Engineer: The target is a DUF4157 domain-containing protein from Microvirgula.

Target sequence: MSRPIDCRIIENALLARLAARVLGGRAAAMVIGRRLLLWGVPAQAFLDDVRWRRHEACHVLQYHRYGLAGFLLRYAWQTLRHGYRHNALEVEARAASDQPGFDERVHFHP

Starting binder sequence: SLDNLPPEEAKKVLLGALKAGLKIIKKQGPDAQGALPVFIRVAAYLEVEYGDKMTKEEKEEFEKLVKENEELIEKYEKEKKQ

Folding the sequences together gives this model.
Amino acid sequence: MSRPIDCRIIENALLARLAARVLGGRAAAMVIGRRLLLWGVPAQAFLDDVRWRRHEACHVLQYHRYGLAGFLLRYAWQTLRHGYRHNALEVEARAASDQPGFDERVHFHP
Amino acid sequence: SLDNLPPEEAKKVLLGALKAGLKIIKKQGPDAQGALPVFIRVAAYLEVEYGDKMTKEEKEEFEKLVKENEELIEKYEKEKKQ
């Protein structure tokens, strides 16, 4: 049984604020490697939302799988070719939101 | 790959990617909304992993690019009101 990957939550991240504005929301989370940049809610609100934790956990695993540059290049290509909603990395993360237990793959902490 | 580059080279590649991305966003106009999340993710990566390794000049350039992106978001939000 493998241990979960640690991911540190960084609250009030300014670049996550810009992401929230672009996506039309008040709150956003953005995974960079093993850091979660959070804007618009306190860390506890994120931690209490199991579907959101699963979504972002998927991105942590994608970074682990592809490496940092690999993830960014795939993200850019997918977004430019298919748009944000149909970006394969985001499609995978949305599917992970519905998988019971997926949240256990990553330990998010302030 | 970028992960295998020395930090100085990786940093320069990322700054170059931000500049190229901004040119693409400006060229596409309101249709650039799909590229804005990509720019923000690359900027966040550069800040998180290389922020303490940027020279003063590089930090100034980075901040200018982020400010230009923010201005484009604001501009395109206004144009979408139509």

All structures and binding effects here are predictions, not experimental findings.

I only have budget for variants that improve predicted binding. Does the binder substitution Val38Ala qualify? The valine rests against target Ala76 and Thr79.

Analyst: It doesn't; predicted binding goes down. Alanine keeps target Ala76 but loses Thr79, packing that this parent probably needs.

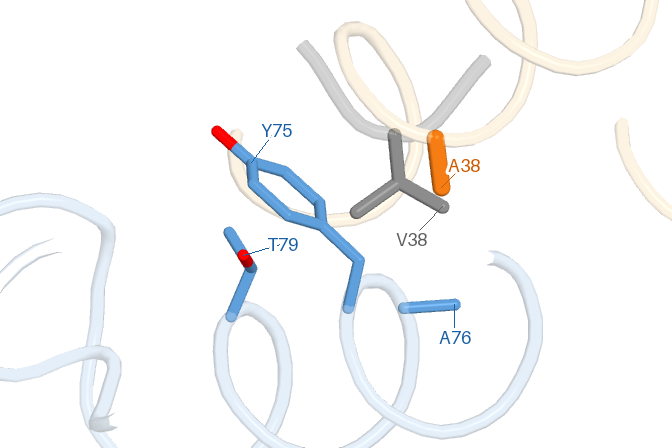
Val38Ala, with the old side chain gray, the new one orange, and target Tyr75, Ala76 and Thr79 blue. In every panel, a dashed line is a polar contact in that particular model; some don't hold up in repeat predictions, and the text doesn't count them.

Engineer: Should I prioritize Phe62Ile with Glu70Arg? Phe62 grazes target Leu15, while Glu70 forms salt bridges with target Arg17 and Arg21 and touches Leu18.

Analyst: No, predicted binding falls sharply. No reliable bound arrangement emerges, so contacts cannot apportion the blame.

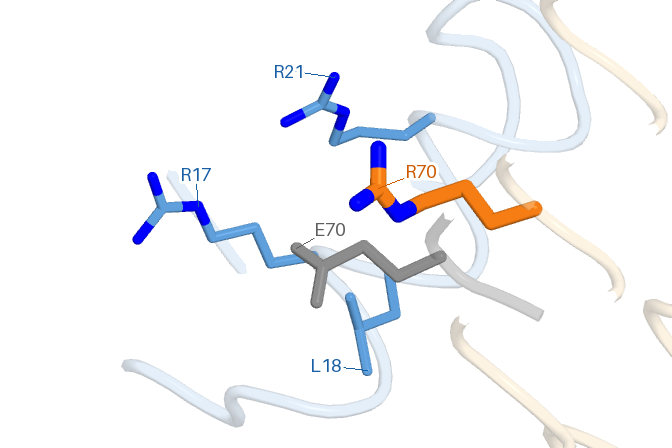
Glu70Arg with target Arg17, Leu18 and Arg21.

Engineer: Does Glu70Arg alone, replacing that same bridging glutamate, tighten or loosen the modelled complex?

Analyst: In the model, it loosens it. Arginine keeps target Leu18 but loses both salt bridges, and probably repels the target's arginines. The pair fares worse, suggesting Phe62Ile adds harm there.

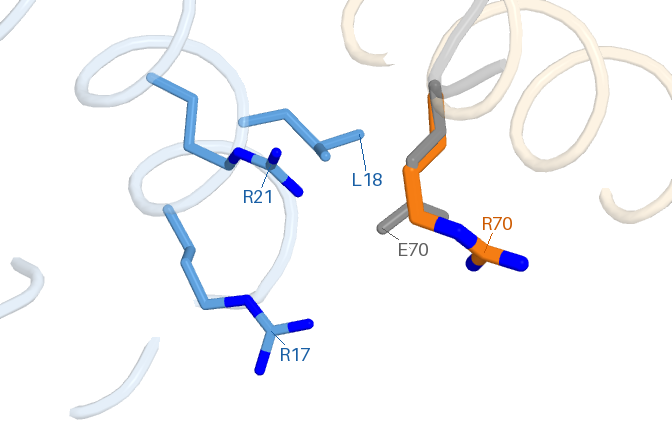
Glu70Arg beside target Arg17, Leu18 and Arg21.

Engineer: Is the Gly34Asn variant predicted to bind worse? The glycine only brushes target Thr79.

Analyst: No, it is predicted to bind better, and becomes the parent. Asparagine settles against target Thr79 and Leu80, plausibly filling space glycine leaves empty, although binder Glu49 loses its salt bridge to target Arg35.

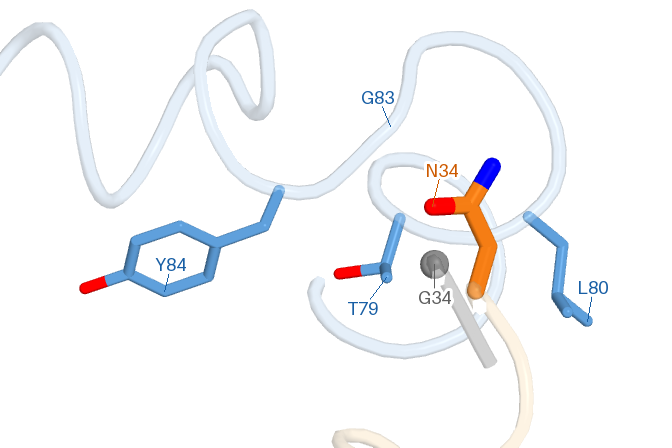
Gly34Asn with target Thr79, Leu80, Gly83 and Tyr84.

Engineer: Does Ile40Ser earn a place in my budget? The isoleucine nestles among target Leu15, Leu18, Ala19, Val22 and Met30.

Analyst: It doesn't; predicted binding drops steeply. Small, polar serine hardly reaches this hydrophobic patch, probably leaving a gap in the interface.

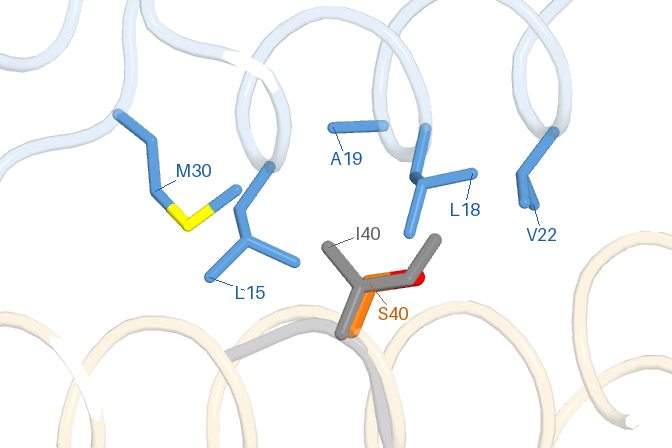
Ile40Ser with target Leu15, Leu18, Ala19, Val22 and Met30.

Engineer: Should I prioritize Ala20Glu with Glu49Ile? Ala20 has no lasting target contact, and Glu49 lies against target Leu68.

Analyst: Yes, predicted binding rises, and both enter the parent. Ile49 touches target Ile32 as well as Leu68, while Glu20 stays off the interface. Binder Asp3 and Tyr45 gain hydrogen bonds to target Ala69's backbone, though binder Arg41 loses its salt bridge to target Glu90. A better hydrophobic match at 49 is plausible, but neither substitution is isolated.

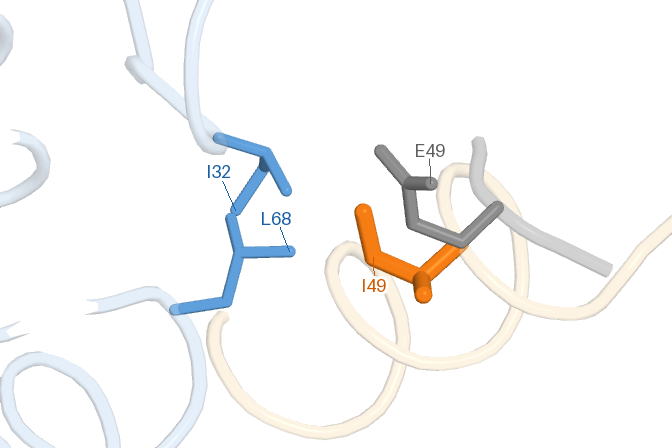
Glu49Ile with target Ile32 and Leu68.

Engineer: Binder Arg41 touches target Met30 and Tyr75, hydrogen-bonding to that tyrosine and the backbone of target Val31. Does Arg41Gln tighten or loosen the modelled complex?

Analyst: Neither; modelled binding is about the same. Glutamine still touches target Tyr75 and hydrogen-bonds to Tyr63, perhaps offsetting what is lost. The parent keeps arginine.

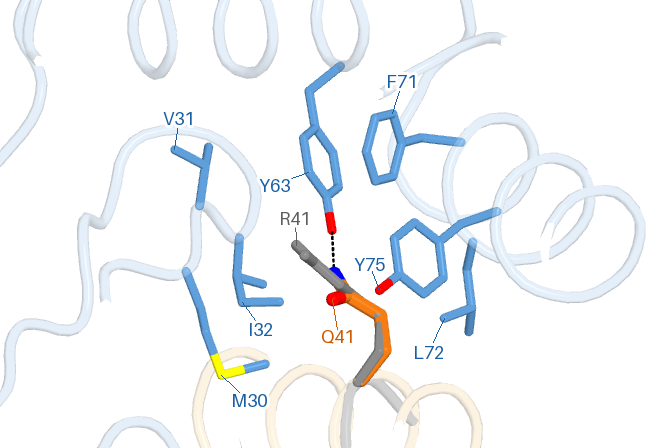
Arg41Gln with target Met30, Val31, Tyr63 and Tyr75.

Engineer: Is Arg41Val with Tyr45Trp expected to bind worse? Besides that arginine, it replaces a tyrosine that contacts target Ile32, Leu68 and Leu72 and hydrogen-bonds to Ala69's backbone.

Analyst: Yes, far worse in the prediction. Valine keeps target Met30 and Tyr75 but lacks arginine's hydrogen bonds. Tryptophan touches more of the target and bonds to its Tyr63 instead. Lost polar bonding or crowding by the larger ring could be responsible.

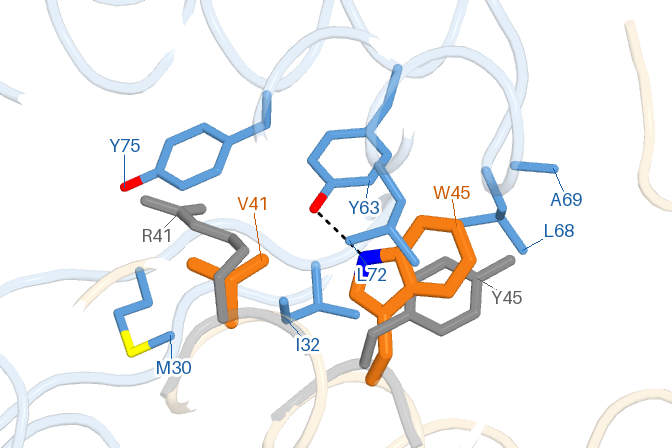
Arg41Val and Tyr45Trp with target Met30, Ile32, Tyr63, Leu68, Leu72 and Tyr75.

Engineer: Does Pro37Leu qualify for my budget? The proline touches target Val22.

Analyst: It qualifies; predicted binding goes up, making this the parent. Leucine keeps target Val22 and reaches Leu23 and Tyr84, while binder Gln33 gains a hydrogen bond to target Val22's backbone. Broader hydrophobic coverage probably helps, and removing proline may let the second helix settle.

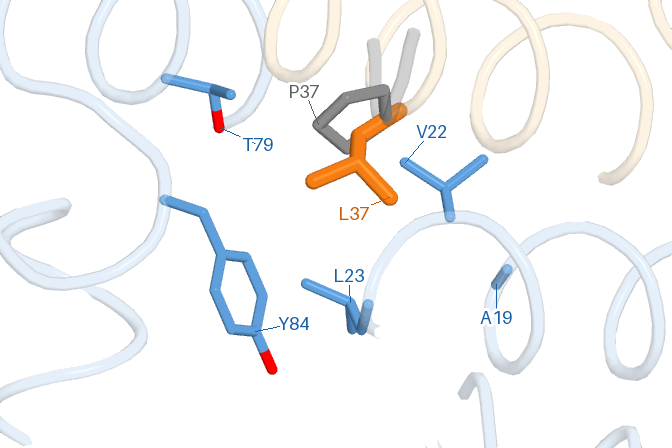
Pro37Leu with target Val22, Leu23 and Tyr84.

Engineer: Should I prioritize Asn69Tyr? This third-helix asparagine just skims target Leu18.

Analyst: No particular reason; predicted binding is essentially unchanged. Tyrosine finds no stable target contact, so its bulk apparently goes unused.

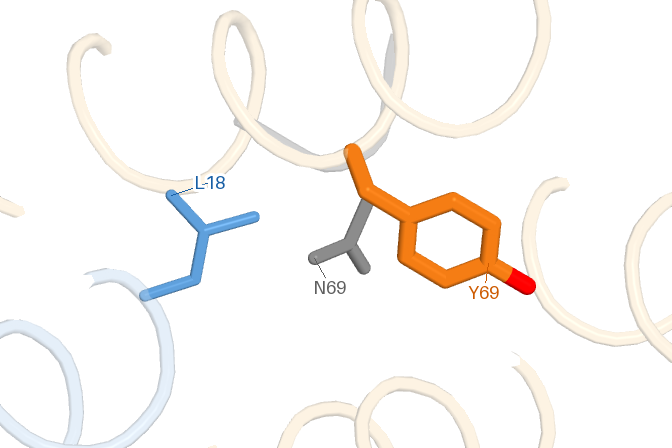
Asn69Tyr with target Leu18.

Engineer: Does Pro7Val tighten or loosen the computed complex? This first-helix proline has no consistent target contact.

Analyst: Neither, in the model. Valine also stays clear of the target, which likely explains it.

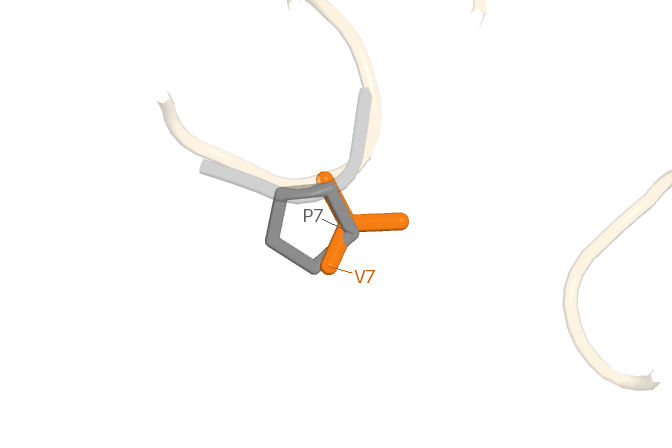
Pro7Val, with no target residue close enough to draw.

Engineer: Is Arg41Gln with Tyr45Phe predicted to bind worse? Alongside their packing, the arginine hydrogen-bonds to target Val31 and Tyr75, and the tyrosine to target Ala69.

Analyst: No, about equally, by prediction. Those bonds disappear, but glutamine touches target Tyr75 and phenylalanine sits among target Ile32, Tyr63, Leu68 and Leu72. The bonds seem dispensable, so the Arg41Val and Tyr45Trp penalty more likely reflects side-chain shape.

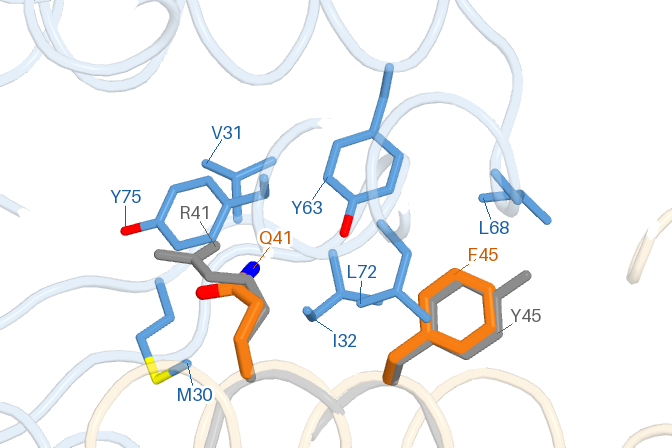
Arg41Gln and Tyr45Phe with target Ile32, Tyr63, Leu68, Leu72 and Tyr75.

Engineer: Is Glu47Leu worth my budget? The glutamate leans on target Leu15.

Analyst: It isn't; predicted binding is flat. Leucine touches the same residue and nothing more, so extra hydrophobicity seems to buy little here.

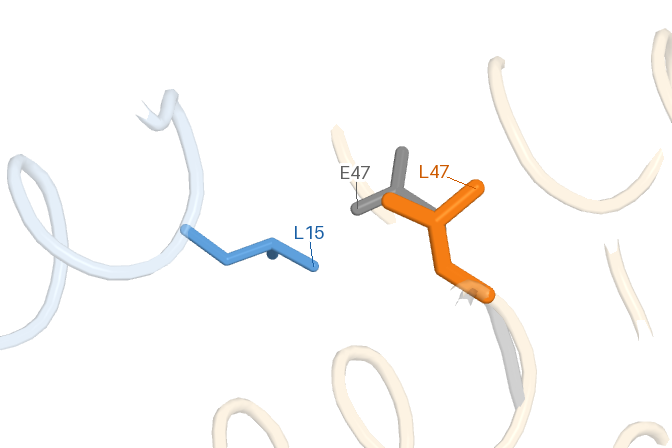
Glu47Leu with target Leu15.

Engineer: Should I prioritize Leu15Phe with Glu20Ala, both in the binder's first helix? Neither existing residue steadily touches the target.

Analyst: No particular reason; computed binding holds level, presumably because the replacements also lie outside the interface.

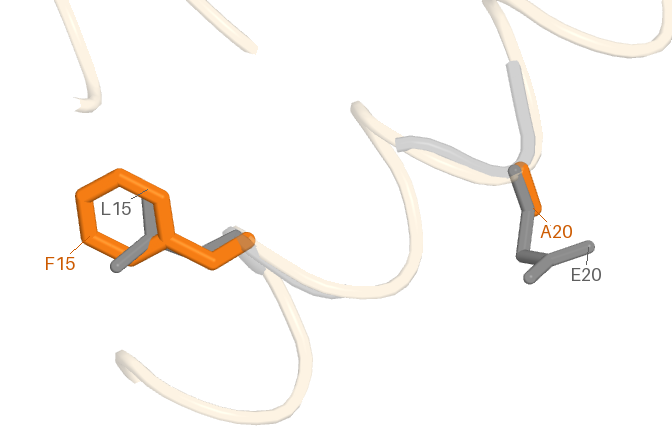
Binder Leu15Phe and Glu20Ala, with no target residue near enough to draw.

Engineer: Does Asn69His tighten or loosen the modelled complex, given asparagine's glancing contact with target Leu18?

Analyst: Neither; modelled binding is similar. Histidine likewise only grazes that leucine. Binder Arg41 regains its salt bridge to target Glu90 while some packing elsewhere disappears, possibly an even trade.

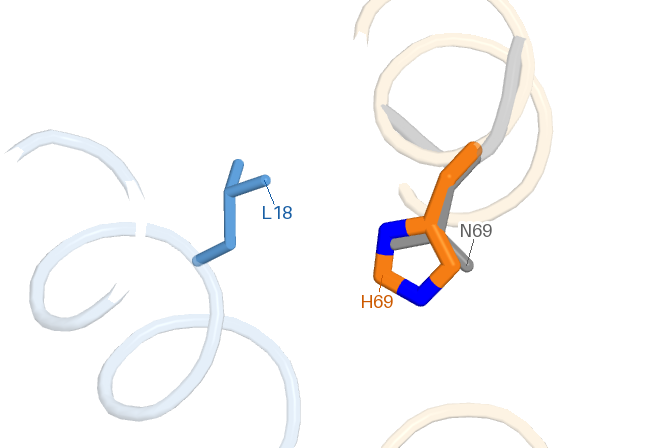
Asn69His with target Leu18.

Engineer: Is the Arg41Lys variant expected to bind worse? The parent's arginine still engages target Met30, Val31 and Tyr75.

Analyst: No, it is expected to bind about equally. Lysine lies against target Met30 and Tyr75 without the hydrogen bonds, again suggesting they add little.

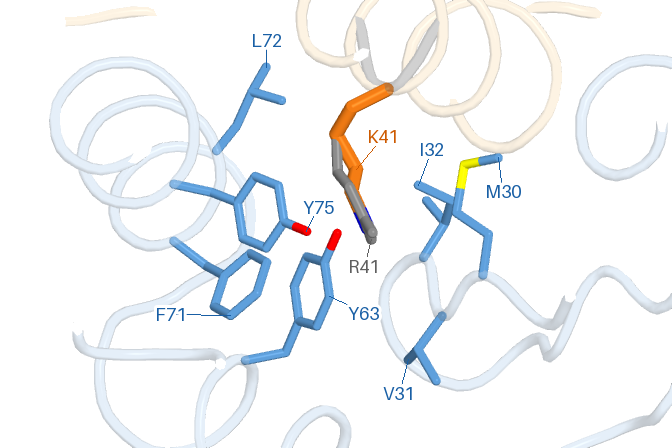
Arg41Lys with target Met30, Val31 and Tyr75.

Engineer: Does Asp3Tyr with Val38Leu make my budget? Asp3 touches target Ala69 and hydrogen-bonds to its backbone; Val38 now contacts target Ala76, Thr79 and Leu80.

Analyst: It doesn't; predicted binding is flat. Tyrosine gives up the bond but adds target Leu73, while leucine keeps target Ala76 and Leu80 without Thr79. The salt bridge from binder Arg41 to target Glu90 returns. Gains and losses may cancel.

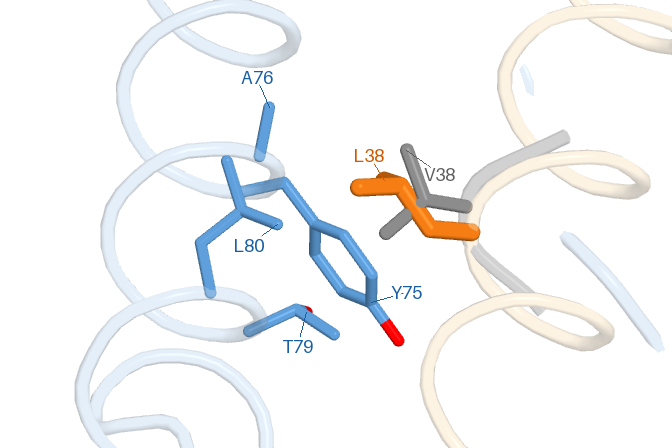
Val38Leu with target Tyr75, Ala76, Thr79 and Leu80.

Engineer: Should I prioritize Val38Ala with Arg41Gln? The valine has those same partners, and the arginine meets target Met30, Val31 and Tyr75.

Analyst: No particular reason; predicted binding barely moves. Alanine retains only target Leu80, and glutamine only target Tyr75. Val38Ala hurts the starting design, so perhaps binder Asn34 and Leu37 now compensate, though this step doesn't isolate that.

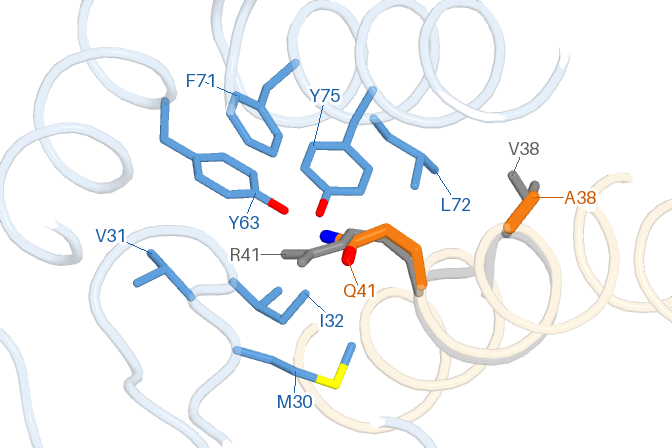
Val38Ala and Arg41Gln with target Met30, Val31, Tyr63 and Tyr75.

Engineer: Which design ranks highest overall?

Analyst: The one carrying Ala20Glu, Gly34Asn, Pro37Leu and Glu49Ile. It is predicted to bind far better than the start, with a confidently modelled interface.

Its sequence: SLDNLPPEEAKKVLLGALKEGLKIIKKQGPDAQNALLVFIRVAAYLEVIYGDKMTKEEKEEFEKLVKENEELIEKYEKEKKQ

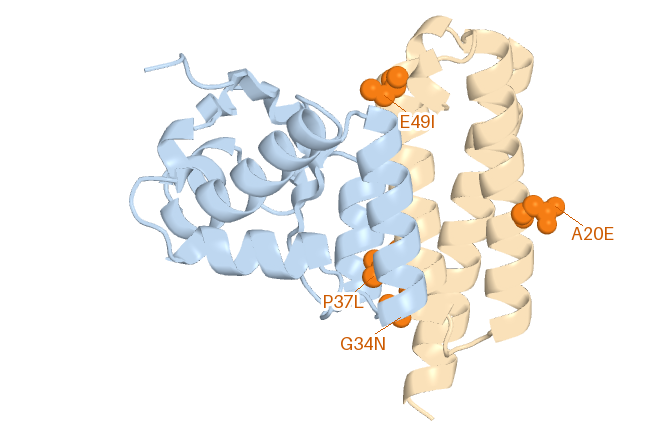
The whole final complex, with the target pale blue, the binder pale orange and side chains that differ from the start as orange spheres.

Engineer: What does this target want from a binder?

Analyst: The predictions favor hydrophobic coverage from the binder's second helix: Ile40 against target Leu15, Leu18, Ala19 and Met30, and binder Leu37 against target Val22, Leu23 and Tyr84. They prefer asparagine to glycine at 34, near target Thr79. Binder Ile49 appears to suit target Ile32 and Leu68, though its evidence comes from a pair. On the third helix, they favor glutamate at 70, facing the target's arginines.

They tolerate arginine, lysine or glutamine at binder position 41 and tyrosine or phenylalanine at 45, while valine is the safer choice at 38. Substitutions tried in the first helix or at 47 and 69 show no benefit of their own. The predictions argue against a small polar residue at 40, a positive charge at 70, and combining valine at 41 with tryptophan at 45.